Student: The target is an HMA domain-containing protein from Alphaproteobacteria. How can a nanobody satisfy a site where strands present backbone groups, greasy side chains and charges close together?

Target sequence: MKFFVIIFILFSLFNPNNNILSQNNQDDNYIEVLVNGLVCDFCARSIEKTFSKEDIVESVNVDLEKMLITIFLKGNGDLNDNIIIKLINDSGYDVSKIYRVK

Starting nanobody: QVQLVESGGGLVQAGGSLRLSCAASGSSISIYPMGWYRQAPGKERELVAAITLADITHYADSVKGRFTISRDNAKNTVYLQMNSLKPEDTAVYYCNFDDVIVTGYSIEEPDYWGKGTPVTVSS

This is the structural model for those sequences.
């Protein structure tokens, strides 16, 4: 009886926080975009908001020191280069390069 | 022109560790994804680790959990920390630009293979 109680309590309190198991069939699905002149924090937040409206976008990270936007996509989705370029141009910036994982 | 020079290889016993370095000159690595490759005798060269501009890393299944790629843009250098080495890791190790898809503006992709740095893991 003591062992069952201990196991039940441990199971209820067990919280596997080591979620960084890299076991899924796909690595993160993302696009990296270098943007000319991206140094404005308010502009970075506006760009994040704009890309987050796209249904396929899971999250967006902007690194102002690198002038780099990382777009994380849902599932195996993709965001067309023309759309990326348009959204950046509409924000007042120019795309330098777009990188995709093979 | 761009030059990539590998170093840090050598002879090590199984279970040991080595740290490889890739010093770049002639261009900044900060605007390129970078990779470590290896070629064992009689085998094709294979990618073992890659690092993106955002420092997102990818590993071959055979080295996951044992190898760590990193870079220092200020030193223009890419590193490969190799832990828990196995005899199967015996190869000549090379760094190069990672073979990724690049769009937007036209980029001249350098195609450079250095001498590499040999790693021998004895049992």
């Amino acid at each position: 009886m003591k062992f069952f109680v201990i196991i039940f309590i441990l199971f209820s309190l067990f919280n596997p926080n080591n979620n960084i198991l890299s076991q899924n069939n796909q690595d993160d699905n993302y696009i990296e975009v270098l943007v000319n002149g991206l140094v404005c924090d308010f502009c970075a937040r506006s760009i994040e908001k704009t890309f987050s409206k796209e249904d396929i976008v899971e999250s967006v990270n902007v690194d102002l020191e690198k002038m780099l936007i990382t777009i994380f996509l849902k599932g195996n989705g993709d965001l067309n280069d023309n759309i990326i370029i348009k959204l950046i141009n509409d924000s007042g910036y120019d795309v330098s390069k777009i990188y995709r994982v093979k | 022109q761009v030059q990539l020079v590998e170093s840090g290889g050598g002879l090590v016993q199984a279970g040991g560790s080595l740290r490889l370095s890739c010093a770049a000159s002639g261009s900044s690595i900060s605007i390129y994804p970078m990779g470590w490759y290896r070629q064992a005798p009689g085998k094709e060269r294979e990618l073992v680790a890659a690092i993106t501009l955002a420092d997102i890393t990818h590993y071959a299944d055979s080295v996951k959990g044992r190898f760590t790629i990193s870079r220092d843009n200020a030193k223009n250098t890419v590193y490969l920390q190799m832990n828990s080495l196995k005899p199967e890791d015996t190869a000549v190790y090379y760094c190069n630009f990672d073979d990724v898809i690049v769009t937007g503006y036209s980029i001249e992709e350098p195609d450079y293979w250095g001498k590499g740095t040999p790693v021998t893991v004895s049992s």

Tutor: It must cover nonpolar surface while finding partners for the polar groups it takes from water. Every structure and change in binding here is predicted, not measured. Numbering is sequential along each chain, and substitutions are always in the binder. Each candidate is compared with the baseline, the best design so far.

Student: What about A to W at position 54 and V to W at position 100? In CDR2, A54's backbone hydrogen-bonds to target E32; in CDR3, V100 grazes target Y99 and K102.

Tutor: That scores far below the baseline, with no reliable placement. Tryptophan may be too bulky at either site.

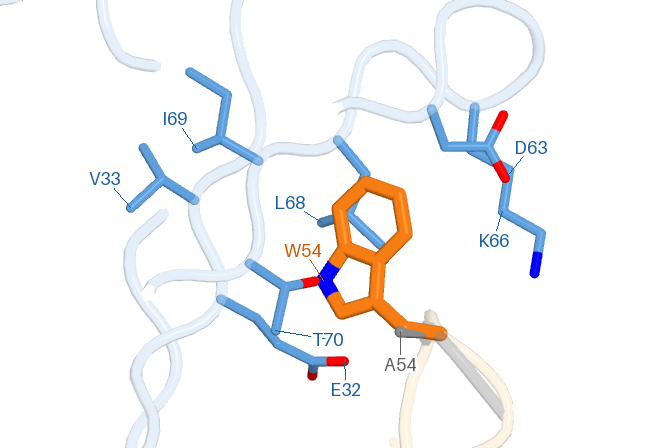
A to W at position 54, overlaid on the earlier pose near target E32 and K66, with the old side chain gray, the new orange and the target blue. Here and below, any dashes link polar atoms that lie close in one sampled model; the description keeps to bonds found in a majority of the models.

Student: And I to L at position 31, L to I at 53 and D to Y at 55? I31's backbone bonds to target Y99, L53 lies against target L34, L68 and Y99, and D55 pairs with target K66.

Tutor: These are predicted to be strongly deleterious, leaving the pose uncertain. Tyrosine cannot keep the salt bridge, and altered branching may spoil packing.

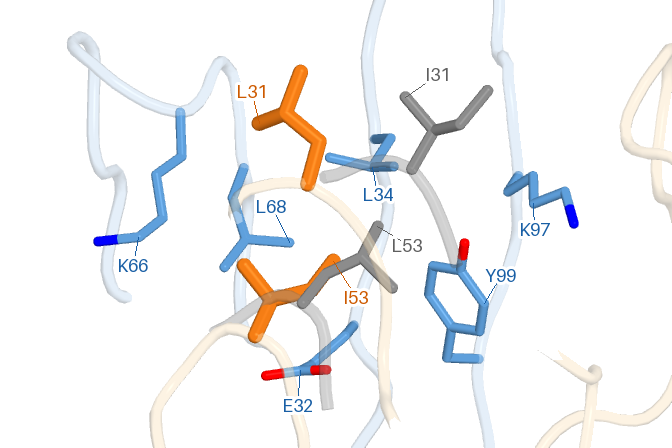
L to I at position 53 and I to L at 31, near target L34, L68 and Y99.

Student: Take I to M at position 56, V to I at 100 and Y to H at 105. I56 touches target Y30 and F72, V100 has little contact, and Y105 bonds to target V95's backbone.

Tutor: This scores above the baseline and replaces it. M56 adds target N25, I100's backbone bonds to target K102, and H105 pairs backbones with target I98. CDR3 may follow the strand better, though no substitution earns the credit alone.

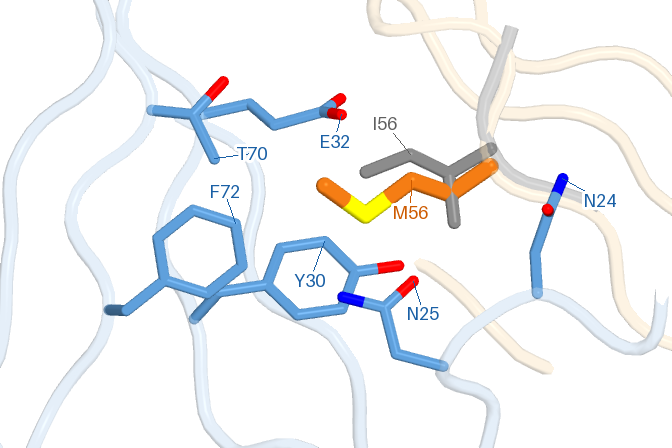
I to M at position 56, near target N25, Y30 and F72.

Student: What of Y to F at position 32, T to D at 52 and T to V at 57? Y32 brushes target Y99; the threonines bond to target E32 and N24, respectively.

Tutor: The candidate scores far lower, without a credible pose. Aspartate may repel target E32, and valine lacks threonine's hydroxyl.

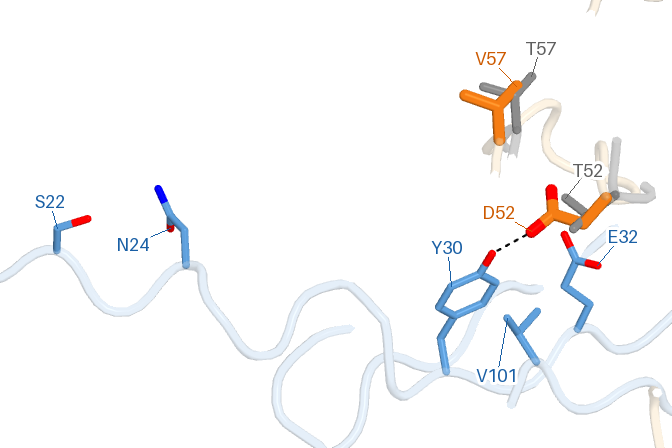
T to D at position 52 and T to V at 57, near target N24 and E32.

Student: Suppose T to V at position 52 and V to I at 102? T52 bonds to target E32, and V102 rests on target Y99.

Tutor: That is predicted to be neutral, so the baseline stays. In a shifted pose, V52 lies against target Y30 and E32, perhaps offsetting the lost hydrogen bond.

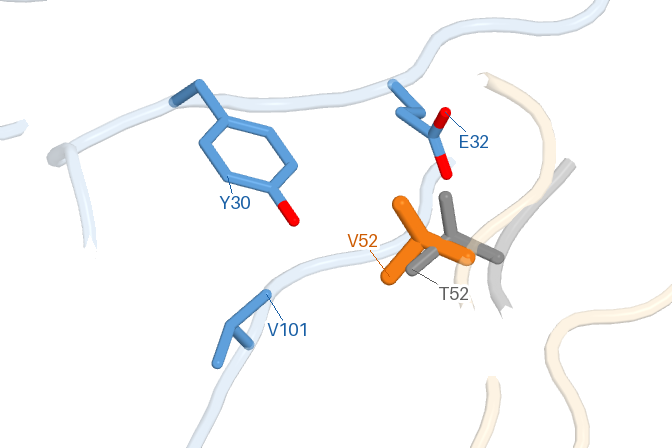
T to V at position 52, near target Y30 and E32.

Student: And H to N at position 58 with S to D at 106? H58 touches target Q26 and bonds to target Y30; S106 skims target Y99.

Tutor: The pair scores below the baseline. Both new residues make only glancing contact, and the pose shifts, possibly because histidine's contacts helped position CDR2.

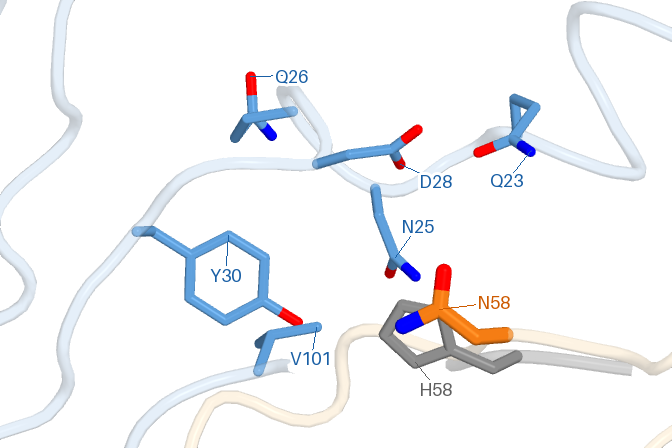
H to N at position 58, near target N25, Q26 and Y30.

Student: How about A to L at position 54 and H to S at 58, where the old residues bond to target E32 and Y30?

Tutor: The prediction is strongly deleterious, with no dependable arrangement. Leucine may crowd the backbone contact, while serine may fall short of target Y30.

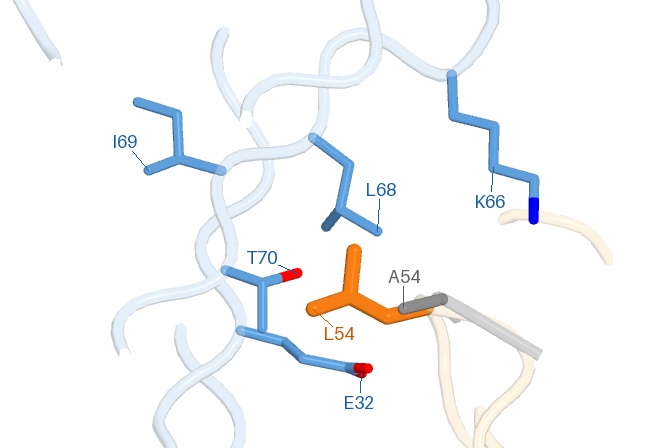
A to L at position 54, overlaid on the earlier pose near target E32 and K66.

Student: Consider I to N at position 31, T to S at 103 and H to D at 105. I31 touches target L34; T103 and H105 pair backbones with target R100 and I98.

Tutor: Together they are predicted to be deleterious. N31 keeps a backbone bond to target Y99 but loses the packing, while S103 and D105 hardly engage. CDR3's hold on the strand probably loosens.

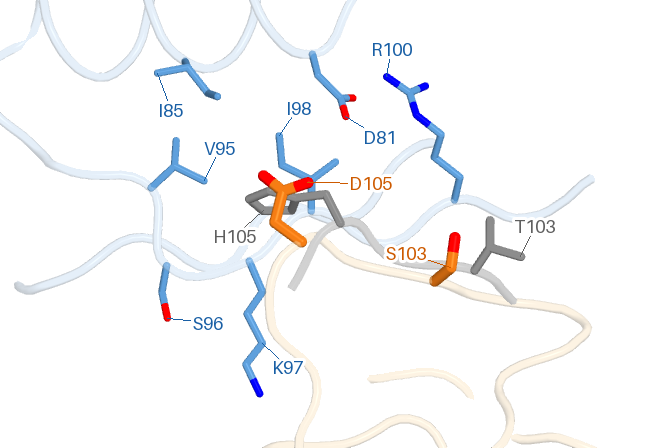
T to S at position 103 and H to D at 105, near target I85, I98 and R100.

Student: What about P to A at position 33 and D to G at 55? P33 sits against target Y99, and D55 pairs with target K66.

Tutor: This falls far below the baseline and cannot be placed reliably. Losing the charge and making both loops more flexible could each contribute.

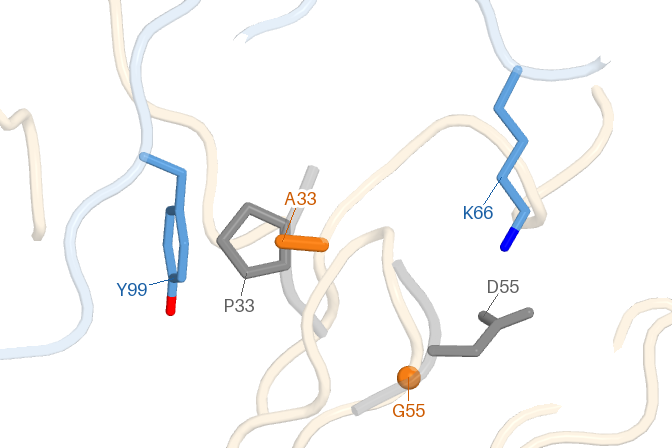
P to A at position 33 and D to G at 55, near target K66 and Y99.

Student: And A to Y at position 54 with T to V at 103? The old backbones bond to target E32 and R100.

Tutor: It scores far lower, with the pose unresolved. Every larger residue at 54 has fared badly, suggesting limited room, although each came with another substitution.

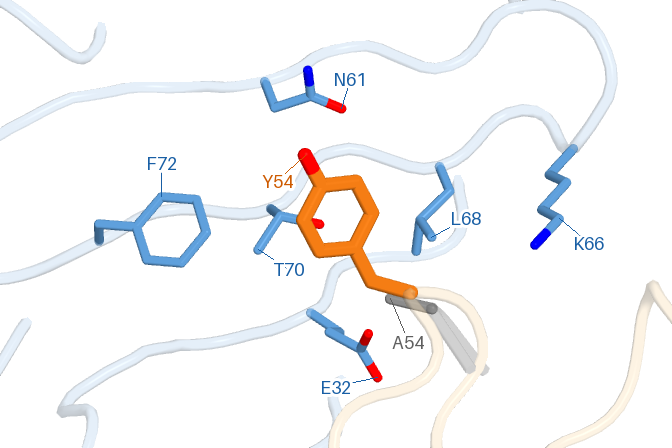
A to Y at position 54, near target E32, K66 and T70.

Student: What if I to L at position 31 accompanies H to N at 58? I31 contacts target L34 and Y99; H58 contacts target Q26 and Y30.

Tutor: That is predicted to be strongly deleterious, and no trustworthy pose emerges. N58 cost less in its earlier pairing, hinting that isoleucine's shape matters at 31.

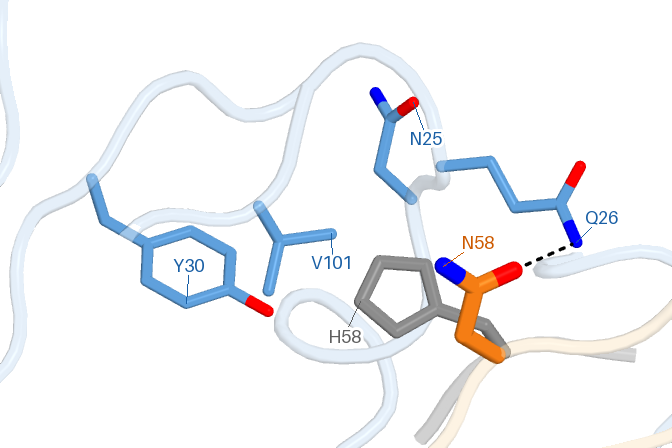
H to N at position 58, near target Q26 and Y30.

Student: Take M to I at position 56 and I to Q at 100. M56 touches target N25, Y30 and F72; I100's backbone bonds to target K102.

Tutor: The pair is predicted to be beneficial and becomes the baseline. I56 keeps those neighbours, Q100 only grazes target K102, and V102 gains contact with target R100. These contacts do not clearly explain the gain.

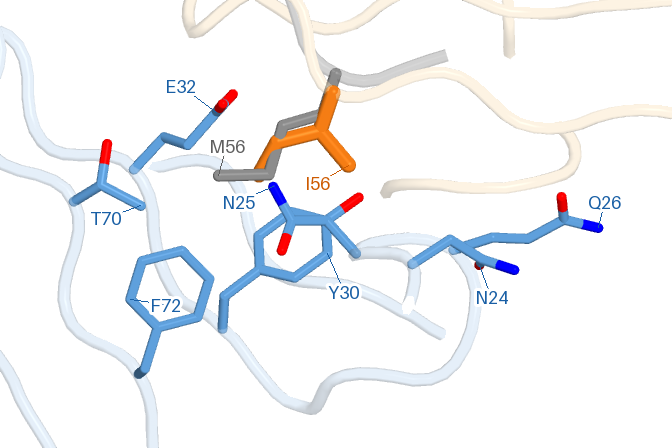
M to I at position 56, near target N25, Y30 and F72.

Student: How about I to V at position 56 and D to Y at 99? I56 covers that same patch, and D99's backbone bonds to target K102.

Tutor: It scores far below the baseline, with no convincing placement. Valine may cover less surface, or tyrosine may distort CDR3.

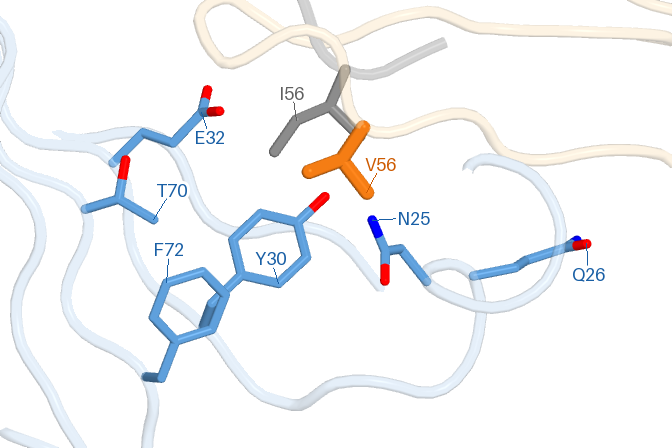
I to V at position 56, near target Y30 and F72.

Student: And T to I at position 52 with D to S at 99? T52 contacts target Y30 and E32; D99 bonds to target K102.

Tutor: A strongly deleterious change is predicted, and the pose is uncertain. Isoleucine may be too large, or aspartate may help shape CDR3.

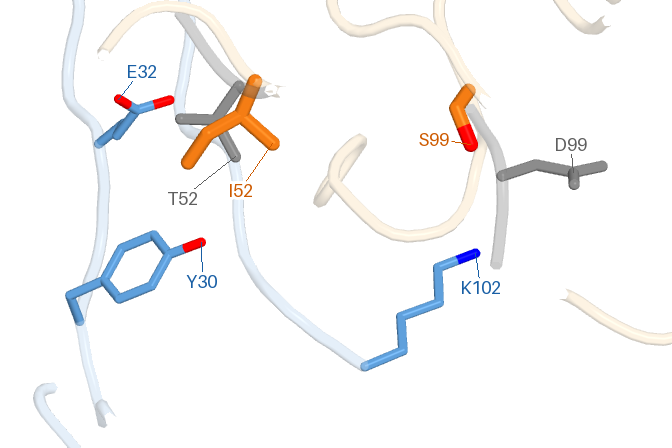
T to I at position 52 and D to S at 99, near target E32 and K102.

Student: Suppose V to E at position 102 and I to R at 107? V102 touches target Y99 and R100; I107 has no lasting partner.

Tutor: This scores about level, leaving the baseline unchanged. E102 pairs backbones with target R100 while T103 loses that pairing, and R107 brushes target K97. Gains and losses seem to cancel.

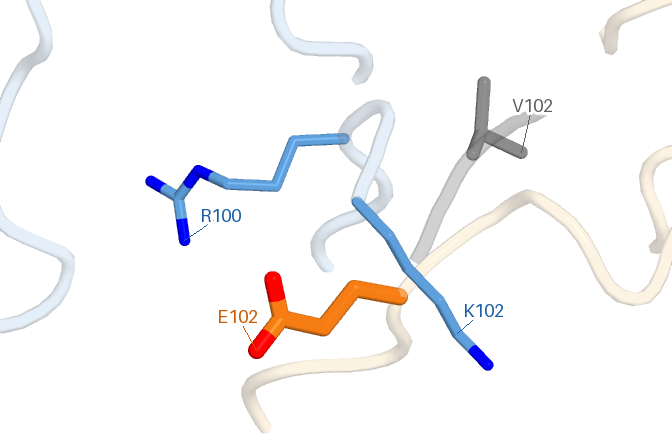
V to E at position 102, near target R100 and K102, with the earlier binder overlaid on the candidate's pose.

Student: What of T to S at position 52 and T to D at 103? T52 contacts target Y30 and E32; T103 contacts target R100 and K102.

Tutor: This scores far above the baseline and takes its place. S52 keeps the hydrogen bond to target E32. D103 forms a salt bridge with target K97, bonds to target I98's backbone and touches target Y99. Charge pairing plausibly helps, but serine's share cannot be separated.

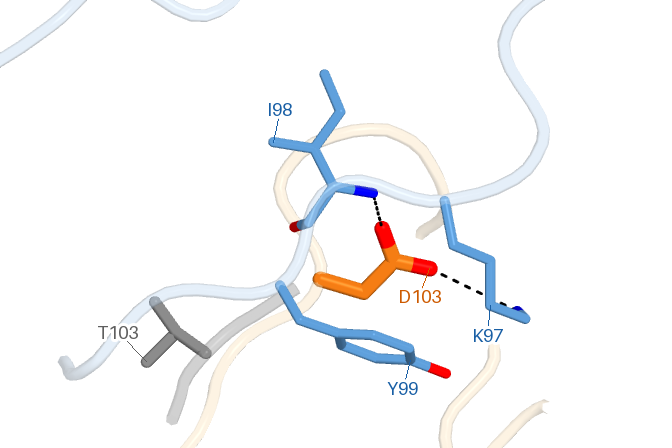
T to D at position 103, near target K97, I98 and Y99, with the earlier binder overlaid on the candidate's pose.

Student: And P to E at position 33 with V to Q at 102? P33 meets target Y99; V102 pairs backbones with target R100.

Tutor: Those are predicted to be strongly deleterious. Binder E33 sits near target E32, Q102 hardly engages, and D103 loses its salt bridge. Repulsion between the glutamates may unsettle the interface.

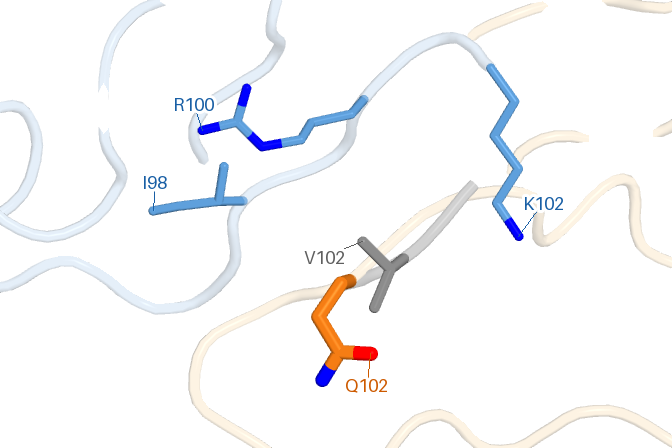
V to Q at position 102, near target I98, R100 and K102.

Student: Consider Y to K at position 32, L to Y at 53 and D to Q at 103. Y32 skims target K97 and Y99, L53 lies against target L68 and Y99, and D103 pairs with target K97.

Tutor: The candidate scores far below the baseline. The pose shifts, and although Y53 adds packing, K32 and Q103 lack stable contacts. Losing D103's interactions probably hurts, even though binder D99 now pairs with target K97.

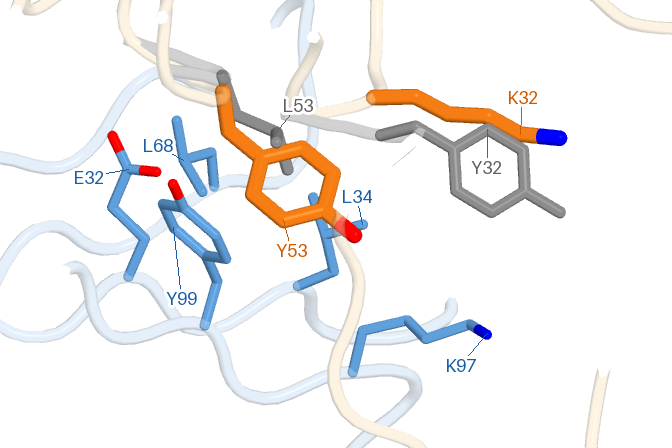
L to Y at position 53 and Y to K at 32, near target L34, L68, K97 and Y99.

Student: Which design is best overall?

Tutor: The one that differs from the start by S52, Q100, D103 and H105. It scores far above the starting nanobody, with a confidently predicted interface.

Final sequence: QVQLVESGGGLVQAGGSLRLSCAASGSSISIYPMGWYRQAPGKERELVAAISLADITHYADSVKGRFTISRDNAKNTVYLQMNSLKPEDTAVYYCNFDDQIVDGHSIEEPDYWGKGTPVTVSS

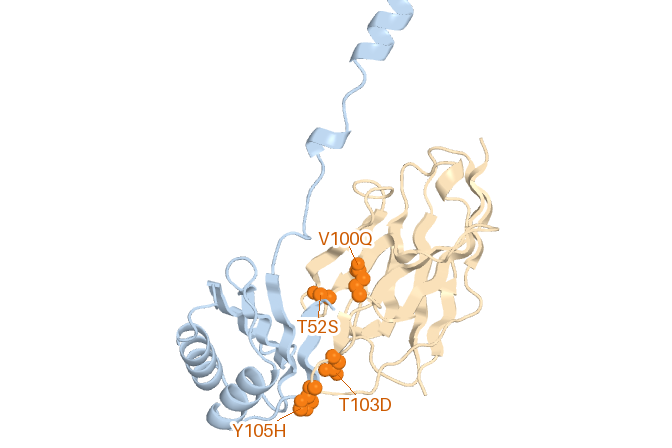
The final complex, with the target pale blue, the binder pale orange and side chains that differ from the start as orange spheres.

Student: What does this target want from a binder?

Tutor: The predictions favor a CDR3 running along target residues 95 to 102, with binder Q100, V102 and G104 pairing through their backbones, so loop geometry probably matters there. They favor an acid at binder position 103 facing target K97, and histidine at 105 against target V95 to I98.

In the other loops, they favor nonpolar I31, P33 and L53 over target L34, L68 and Y99, and isoleucine or methionine at 56 against target Y30. Small S52 and A54 suit the space beside target E32, while acidic D55 complements target K66.

They disfavor bulk at binder position 54, acids at 33 or 52 near target E32, and replacing binder H58 or D99. Because the substitutions came in groups, each of these preferences remains an inference.